# Substitutions in an antibody Fv against acylphosphatase

The target was acylphosphatase from Lachnospiraceae: MTIRRYYKVYGEVQAVGFRHFSKVVADEYHLTGYVRNEYDGSVTIEVQGEEDIVRNFLEEVEKVSYHIEISRFSWENLAICSQETSFSIL

The starting Fv, numbered sequentially along each chain, was: VH: EVQLVESGPSLVKPSQTLSLTCSVTGDSITRSVGNWIRKFPGNKLEFMGYISNSGRTLYKPSLKSRISITRDTSKNQYFLQLNSVTAEDTATYYCARPDPNNIPLLSTPDYWGQGTSVTVSS VL: DIQMTQTTSSLSASLGDGITISCRASQDVLIFLNWYQQKPDGTVKLLIYYASNLHSGVPSRFSGSGSGTDYSLTISNLEQEDIATYFCQQFYNKFLTFGGGTKLEIK

Predicted starting complex, target first:
């Protein structure tokens, strides 16, 4: 089942390769969406694809990097975007 | 260019503590993680643990009860302590770090020291 | 722990030959796999990252392939400088593990 999820992520998440590793993981799991740094030091992600992978996305990204440390996050399910074909770093 | 050099005793008695130093030149240790990796006789490599650029540590679970990794940022050095050593701890010990300027490789040890050989024997 | 297995511990080959070194992971490592070269003098160099990407300054006769649990390193047109031990290494999680190594000799 395809779902789309918004994540807002806090911690040691900027300048630590988080956007890069998010792109690599998303591409390997054939997910679509985007990742963006925010001015407050947080990271915004929208990620779409297979439900189990989308639910575990933050864990999959954090475990491949020494430097990423998520202290907290929030999430919300969104309507799917059927025209989206890639995962972008914004 | 970044260089790492391991130093410490070449012989340690069983049950004692092995203490090693990694001296880093060419870049600050605060810019990247520092890894300790050892190579056993027979060429098997084992990741032991790291200390992050913020000072947090991660240890291989099988070593967690006996290992301590610390650093001194003013001396630009990492330290390894391994307690209660046995002959099975005989190995060449390396420190290694990623290139902090290479984002795709931030989780990959790229700069390695030459290694220091340690024998645990009576 | 994710176990990395290199079943061939040593290889002999002639100058100009091609060889392939295999590496198997005990679970899917999702291309988070590197290859290292350790020269006889102890020098360690990264060759391949993310299973197939050539690290900067590495000759193009080195290539990597694989996905999931099965990976390989290929060296074509062997040169004398390629005498070394080759290790695969996963970084799918923070507890890095290495293959047992494959020692290459030129006969």

Every structure and effect described here came from computational prediction, not from measurement.

## Trial 1

Predicted binding by the VL Y92R + VL L96Q variant surpassed that of the starting design, making it the reference. In CDR-L3, Y92 had hydrogen-bonded to target E60 and K63. Arginine formed a salt bridge with E60 and a hydrogen bond to target Y29, perhaps outweighing its closeness to the positive K63. Q96 kept leucine's contact with target Y66 and added a hydrogen bond, although VH N35 lost its own. Either substitution could have supplied the gain.

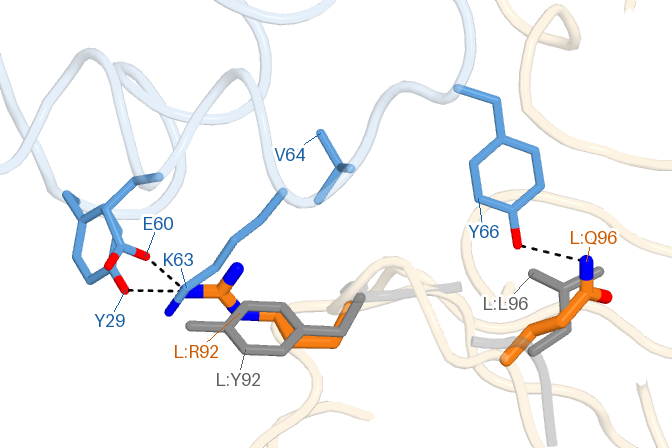
VL Y92R + VL L96Q near target Y29, E60, K63 and Y66, with old side chains gray, new ones orange and target residues blue. Throughout, dashed lines are the polar contacts of just the one model drawn; the description keeps to bonds found in a majority of the models.

## Trial 2

With VH S52N + VH P104D, predicted binding went down. In CDR-H2, asparagine reached the backbone of target Y66, which serine had only grazed. In CDR-H3, aspartate traded proline's packing against target H20 for a hydrogen bond. Despite the new bonds, losing a rigid, nonpolar ring may have been costly.

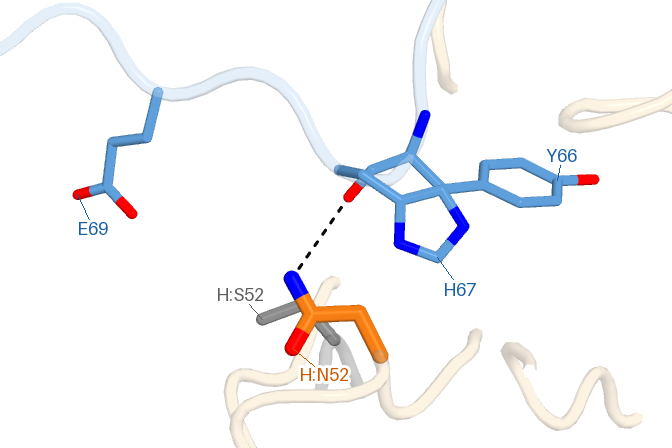
VH S52N beside target Y66, H67 and E69.

## Trial 3

VH Y50V + VH P104D was probably a much worse binder than the reference, by the prediction. Valine in CDR-H2 still lay against target Y66, and D104 both touched and hydrogen-bonded to target H20. However, VH I103 left H20, and VH S107 lost its bond to the target V64 backbone. Suspicion fell on the recurring P104D, though it was not tested alone.

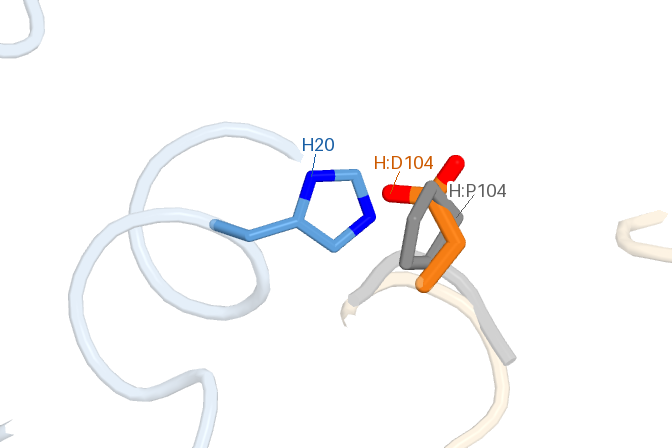
VH P104D next to target H20.

## Trial 4

After VH P98Y + VL N93G, the modelled binder held the target far more loosely than the reference did. Tyrosine in CDR-H3 gained a hydrogen bond to target H67, while VL position 93 remained marginal. VH V33, R56 and L106 each lost a packing contact. Removing a proline and adding a glycine may have loosened the loops.

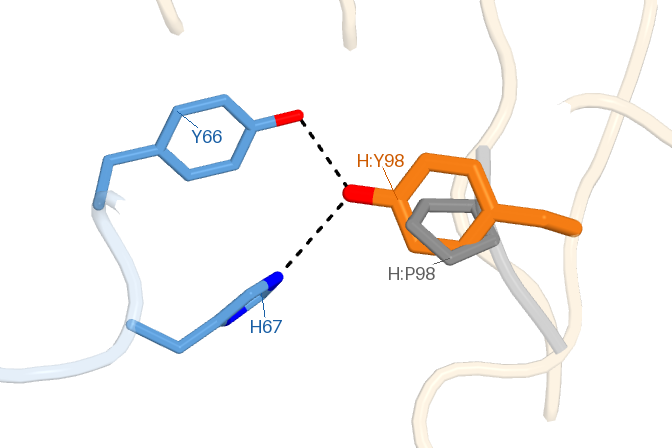
VH P98Y with target Y66 and H67.

## Trial 5

VH S32D + VH Y50V + VH S52N seemed to help predicted binding, and this variant became the reference. N52 hydrogen-bonded to target E69 and the Y66 backbone, where serine had hardly reached. V50 kept contact with Y66, and VH L58 joined it. D32, in CDR-H1, gave up serine's faint touch on target H67. Both Y50V and S52N had failed alongside P104D, which strengthened the case against that aspartate.

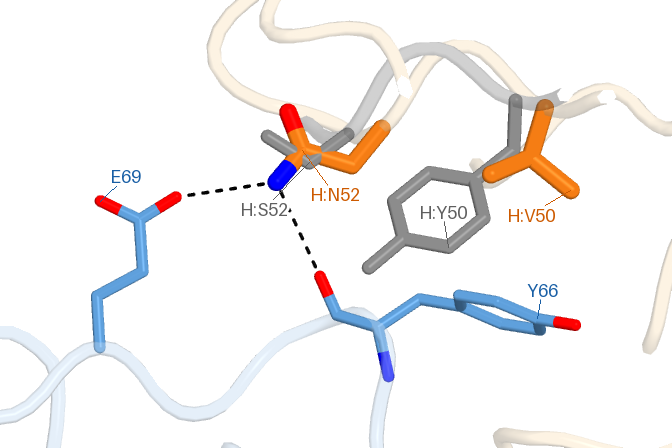
VH S52N + VH Y50V around target Y66 and E69.

## Trial 6

Computed binding by the VH S107A + VL I31E variant trailed far behind that of the reference. Alanine in CDR-H3 touched target F21 and S65 but could not keep serine's hydrogen bond to the target V64 backbone. In CDR-L1, isoleucine had rested on target V24 and E28; glutamate instead put a negative charge beside E28. The missing bond and the repulsion were both plausible costs.

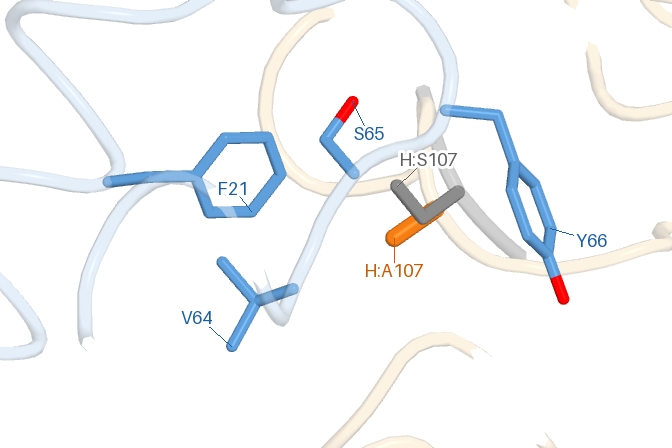
VH S107A among target F21, V64, S65 and Y66.

## Trial 7

With VH P104E + VL L30I + VL F32Y, expected binding dropped sharply. E104 still touched target H20, and I30 kept target E28 and Y29. In CDR-L1, F32 had covered target V24, V25 and V64, but tyrosine lost V25. Its hydroxyl may have suited that nonpolar patch poorly, although the proline was also gone.

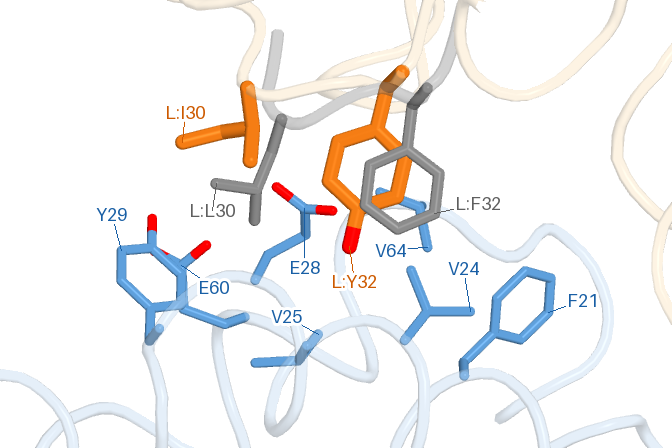
VL F32Y + VL L30I facing target V24, V25, E28, Y29 and V64.

## Trial 8

The prediction marked VL I31S + VL F32Q as probably a far weaker binder. The complex could not be placed reliably, so no new contacts could be read. Two polar side chains had replaced the hydrophobic pair covering target V24, V25 and V64, presumably removing an anchor.

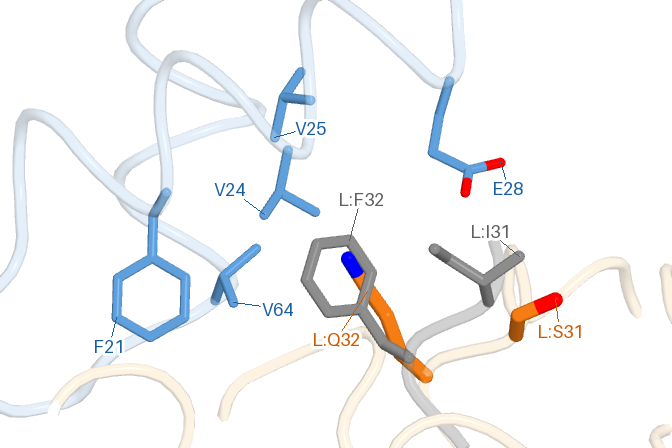
VL F32Q + VL I31S with target V24, V25, E28 and V64.

## Trial 9

After VH V33I + VL R92M, the predicted grip was much looser than the reference's. Isoleucine in CDR-H1 kept valine's contacts with target Y66 and H67. Uncharged methionine lost both the salt bridge and the backbone hydrogen bond to target E60, making it the likelier cause, even though it removed the positive charge near target K63.

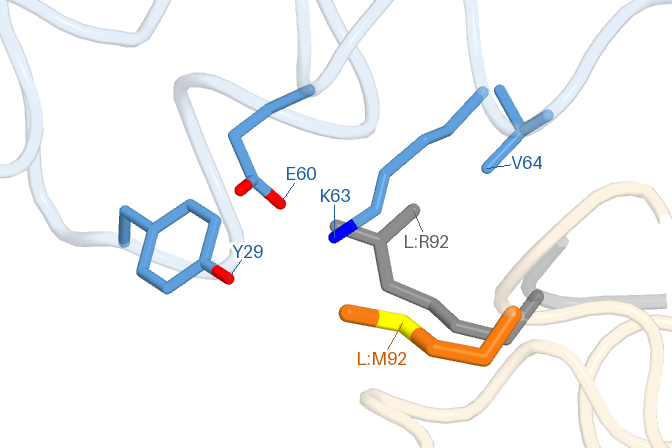
VL R92M near target Y29, E60, K63 and V64.

## Trial 10

VH R56Y + VL I31L seemed to hurt predicted binding badly, and no trustworthy arrangement emerged. In CDR-H2, R56 had formed a salt bridge with target E69, which tyrosine could not supply. Leucine kept the hydrophobic character of I31 but changed its shape. The lost charge was the more obvious explanation, though an uncertain one.

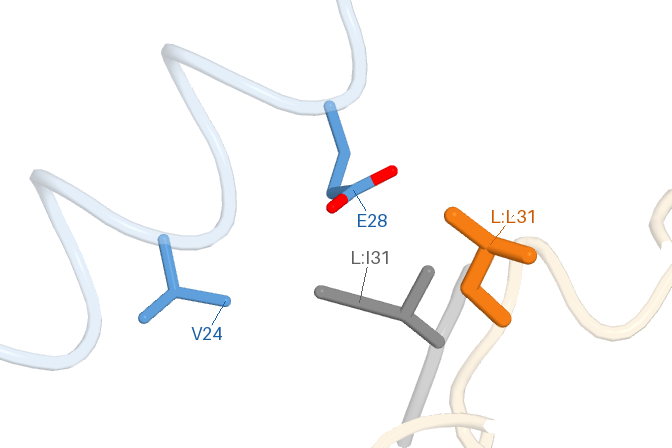
VL I31L beside target V24 and E28.

## Trial 11

Modelled binding by the VL Y50S + VL F91L variant fell short of the reference's. In CDR-L2, Y50 had hydrogen-bonded to target H20 and leaned on both H20 and V24. Serine, apparently too short, made no lasting contact. VL position 91 stayed peripheral with either residue, pointing toward the missing tyrosine.

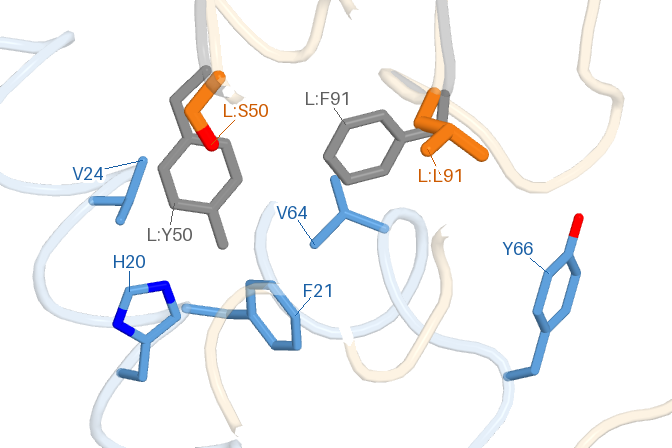
VL Y50S + VL F91L with target H20, V24, V64 and Y66.

## Trial 12

With VH R31P + VL Y50R + VL R92V, computed binding fell steeply. VH position 31 only brushed target H67, before and after. R50 reached target V24 but not H20, and V92 lost arginine's bonds to target E60. Two polar attachments thus disappeared together, and their costs could not be separated.

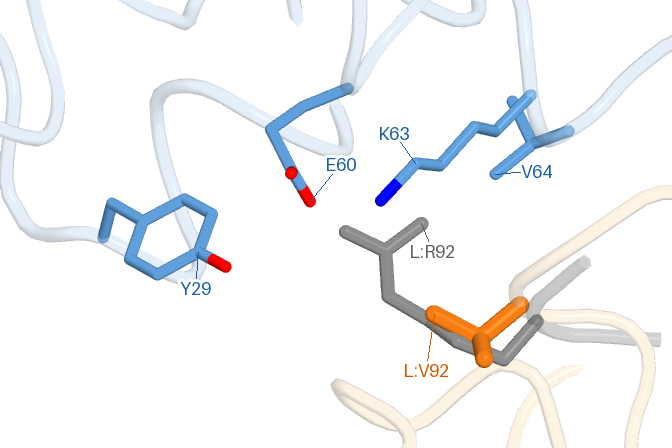
VL R92V near target Y29, E60, K63 and V64.

## Trial 13

VH V33T + VL Y50S came out of the prediction as probably a worse binder. Threonine exchanged valine's packing on target Y66 and H67 for a hydrogen bond to H67. S50 again lost hold of target H20 and V24. This repeated decline suggested that the VL tyrosine mattered, but left threonine's effect unclear.

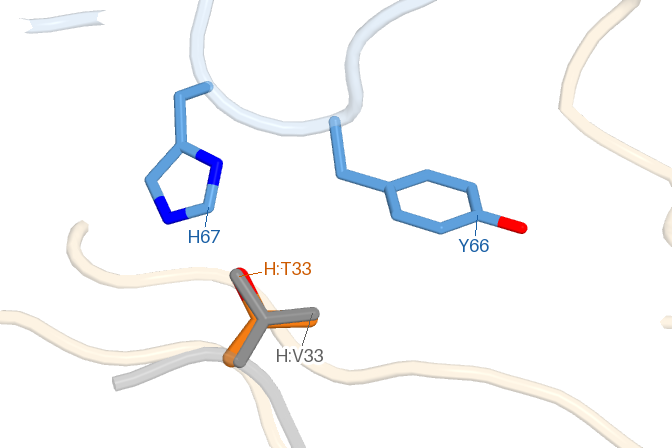
VH V33T against target Y66 and H67.

## Trial 14

After VH L58V + VL F95I, the binder was predicted to hold on more tightly, and it became the reference. Valine in CDR-H2 kept leucine's contact with target Y66, while VL position 95 had no stable target contact with either residue. VH N52 now also lay against Y66, and VH I103 returned to target H20. The benefit may have been indirect, through the settling of nearby loops.

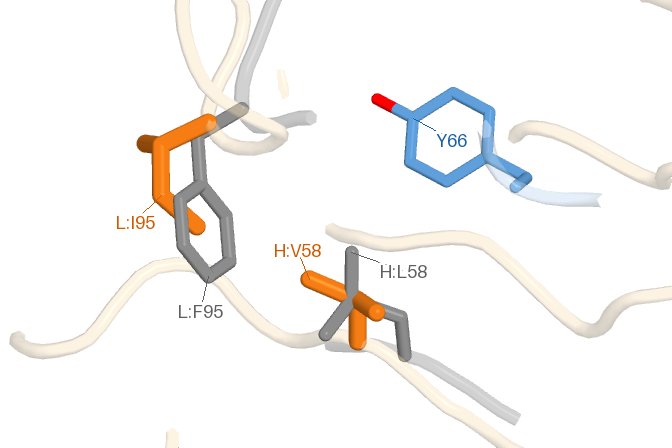
VH L58V next to target Y66.

## Trial 15

VL L30T + VL R92K seemed to weaken predicted binding. In CDR-L1, the smaller threonine kept target E28 and Y29 but lost V25. Lysine retained the positive charge yet made neither of arginine's bonds to target E60, suggesting that arginine's reach and guanidinium group mattered beyond charge alone.

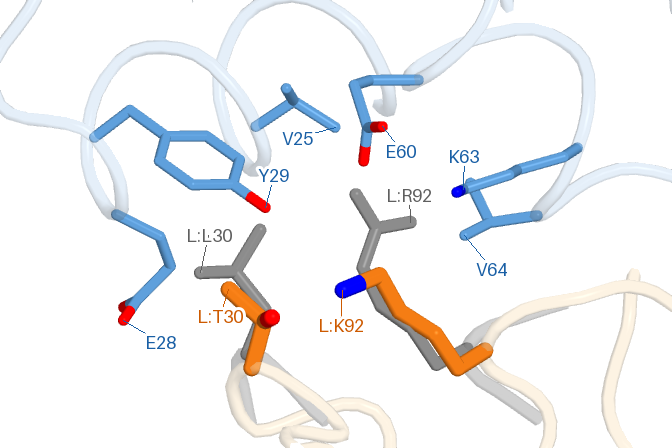
VL R92K + VL L30T facing target V25, E28, Y29, E60 and K63.

## Trial 16

Predicted binding by the VH L106Y + VL L30T variant lagged far behind that of the reference. Tyrosine in CDR-H3 touched target V16 and H67, as leucine had, and T30 again lost target V25. That small change in contacts did not explain so large a drop, though the bulkier ring may have fitted poorly.

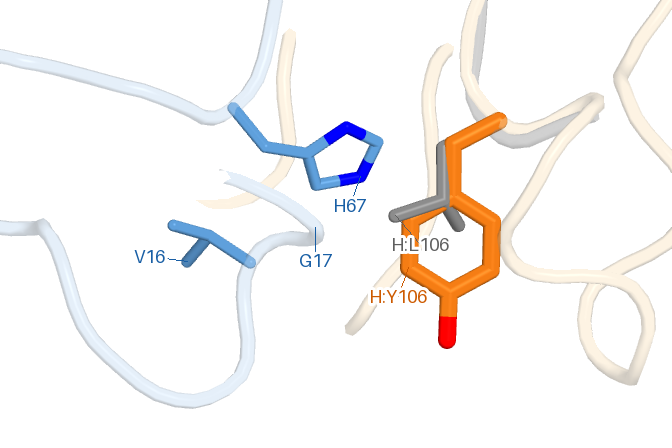
VH L106Y beside target V16, G17 and H67.

## Trial 17

With VH N53L + VH P104L, expected binding declined. L53 in CDR-H2 settled on target H67, which asparagine had only skimmed, and L104 kept contact with target H20. However, VL Y50 lost H20, and the VH S107 hydrogen bond moved from target V64 to Y66. Since hydrophobic and acidic replacements alike accompanied declines, proline's value may have lain in shaping CDR-H3.

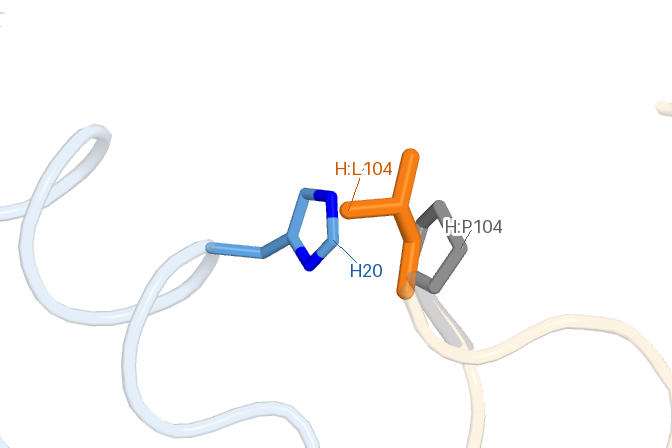
VH P104L next to target H20.

## What the target wanted

The best design came from trial 14 and carried VH S32D + Y50V + S52N + L58V and VL Y92R + F95I + L96Q. Its interface was confidently modelled, and it was predicted to bind far better than the starting design.

Its sequence was: VH: EVQLVESGPSLVKPSQTLSLTCSVTGDSITRDVGNWIRKFPGNKLEFMGVINNSGRTVYKPSLKSRISITRDTSKNQYFLQLNSVTAEDTATYYCARPDPNNIPLLSTPDYWGQGTSVTVSS VL: DIQMTQTTSSLSASLGDGITISCRASQDVLIFLNWYQQKPDGTVKLLIYYASNLHSGVPSRFSGSGSGTDYSLTISNLEQEDIATYFCQQFRNKIQTFGGGTKLEIK

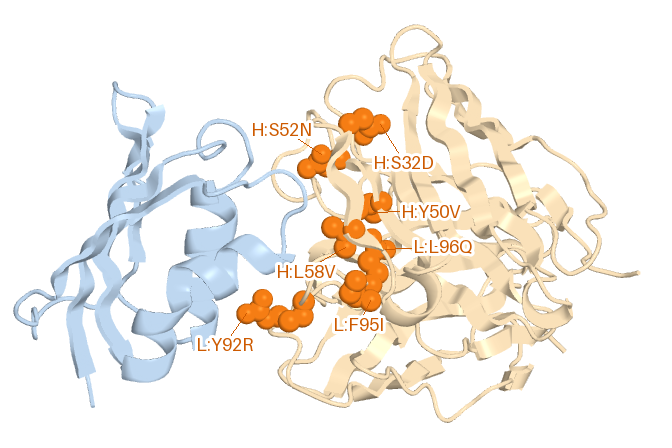
The whole final complex, with the target pale blue, the binder pale orange and side chains that differ from the start as orange spheres.

Around the target loop bearing Y66 and H67, the predictions favored compact hydrophobic residues at VH 33, 50, 58 and 106, with hydrogen bonds from VH N52 and VL Q96. VH S107 and VL K94 bonded to the neighboring target backbone. Target E60 and E69 were best met by arginines at VL 92 and VH 56.

On the target helices, the predictions favored nonpolar VL L30, I31 and F32 over the patch formed by V24, V25, E28, Y29 and V64. At target H20, they favored VL Y50 for packing and hydrogen bonding, alongside VH I103 and P104.

They argued against an acid beside target E28, polar replacements in CDR-L1, and giving up either arginine, VL Y50 or the CDR-H3 prolines. A new hydrogen bond was no guarantee of improvement. Because substitutions always came in groups, each of these preferences remained an inference.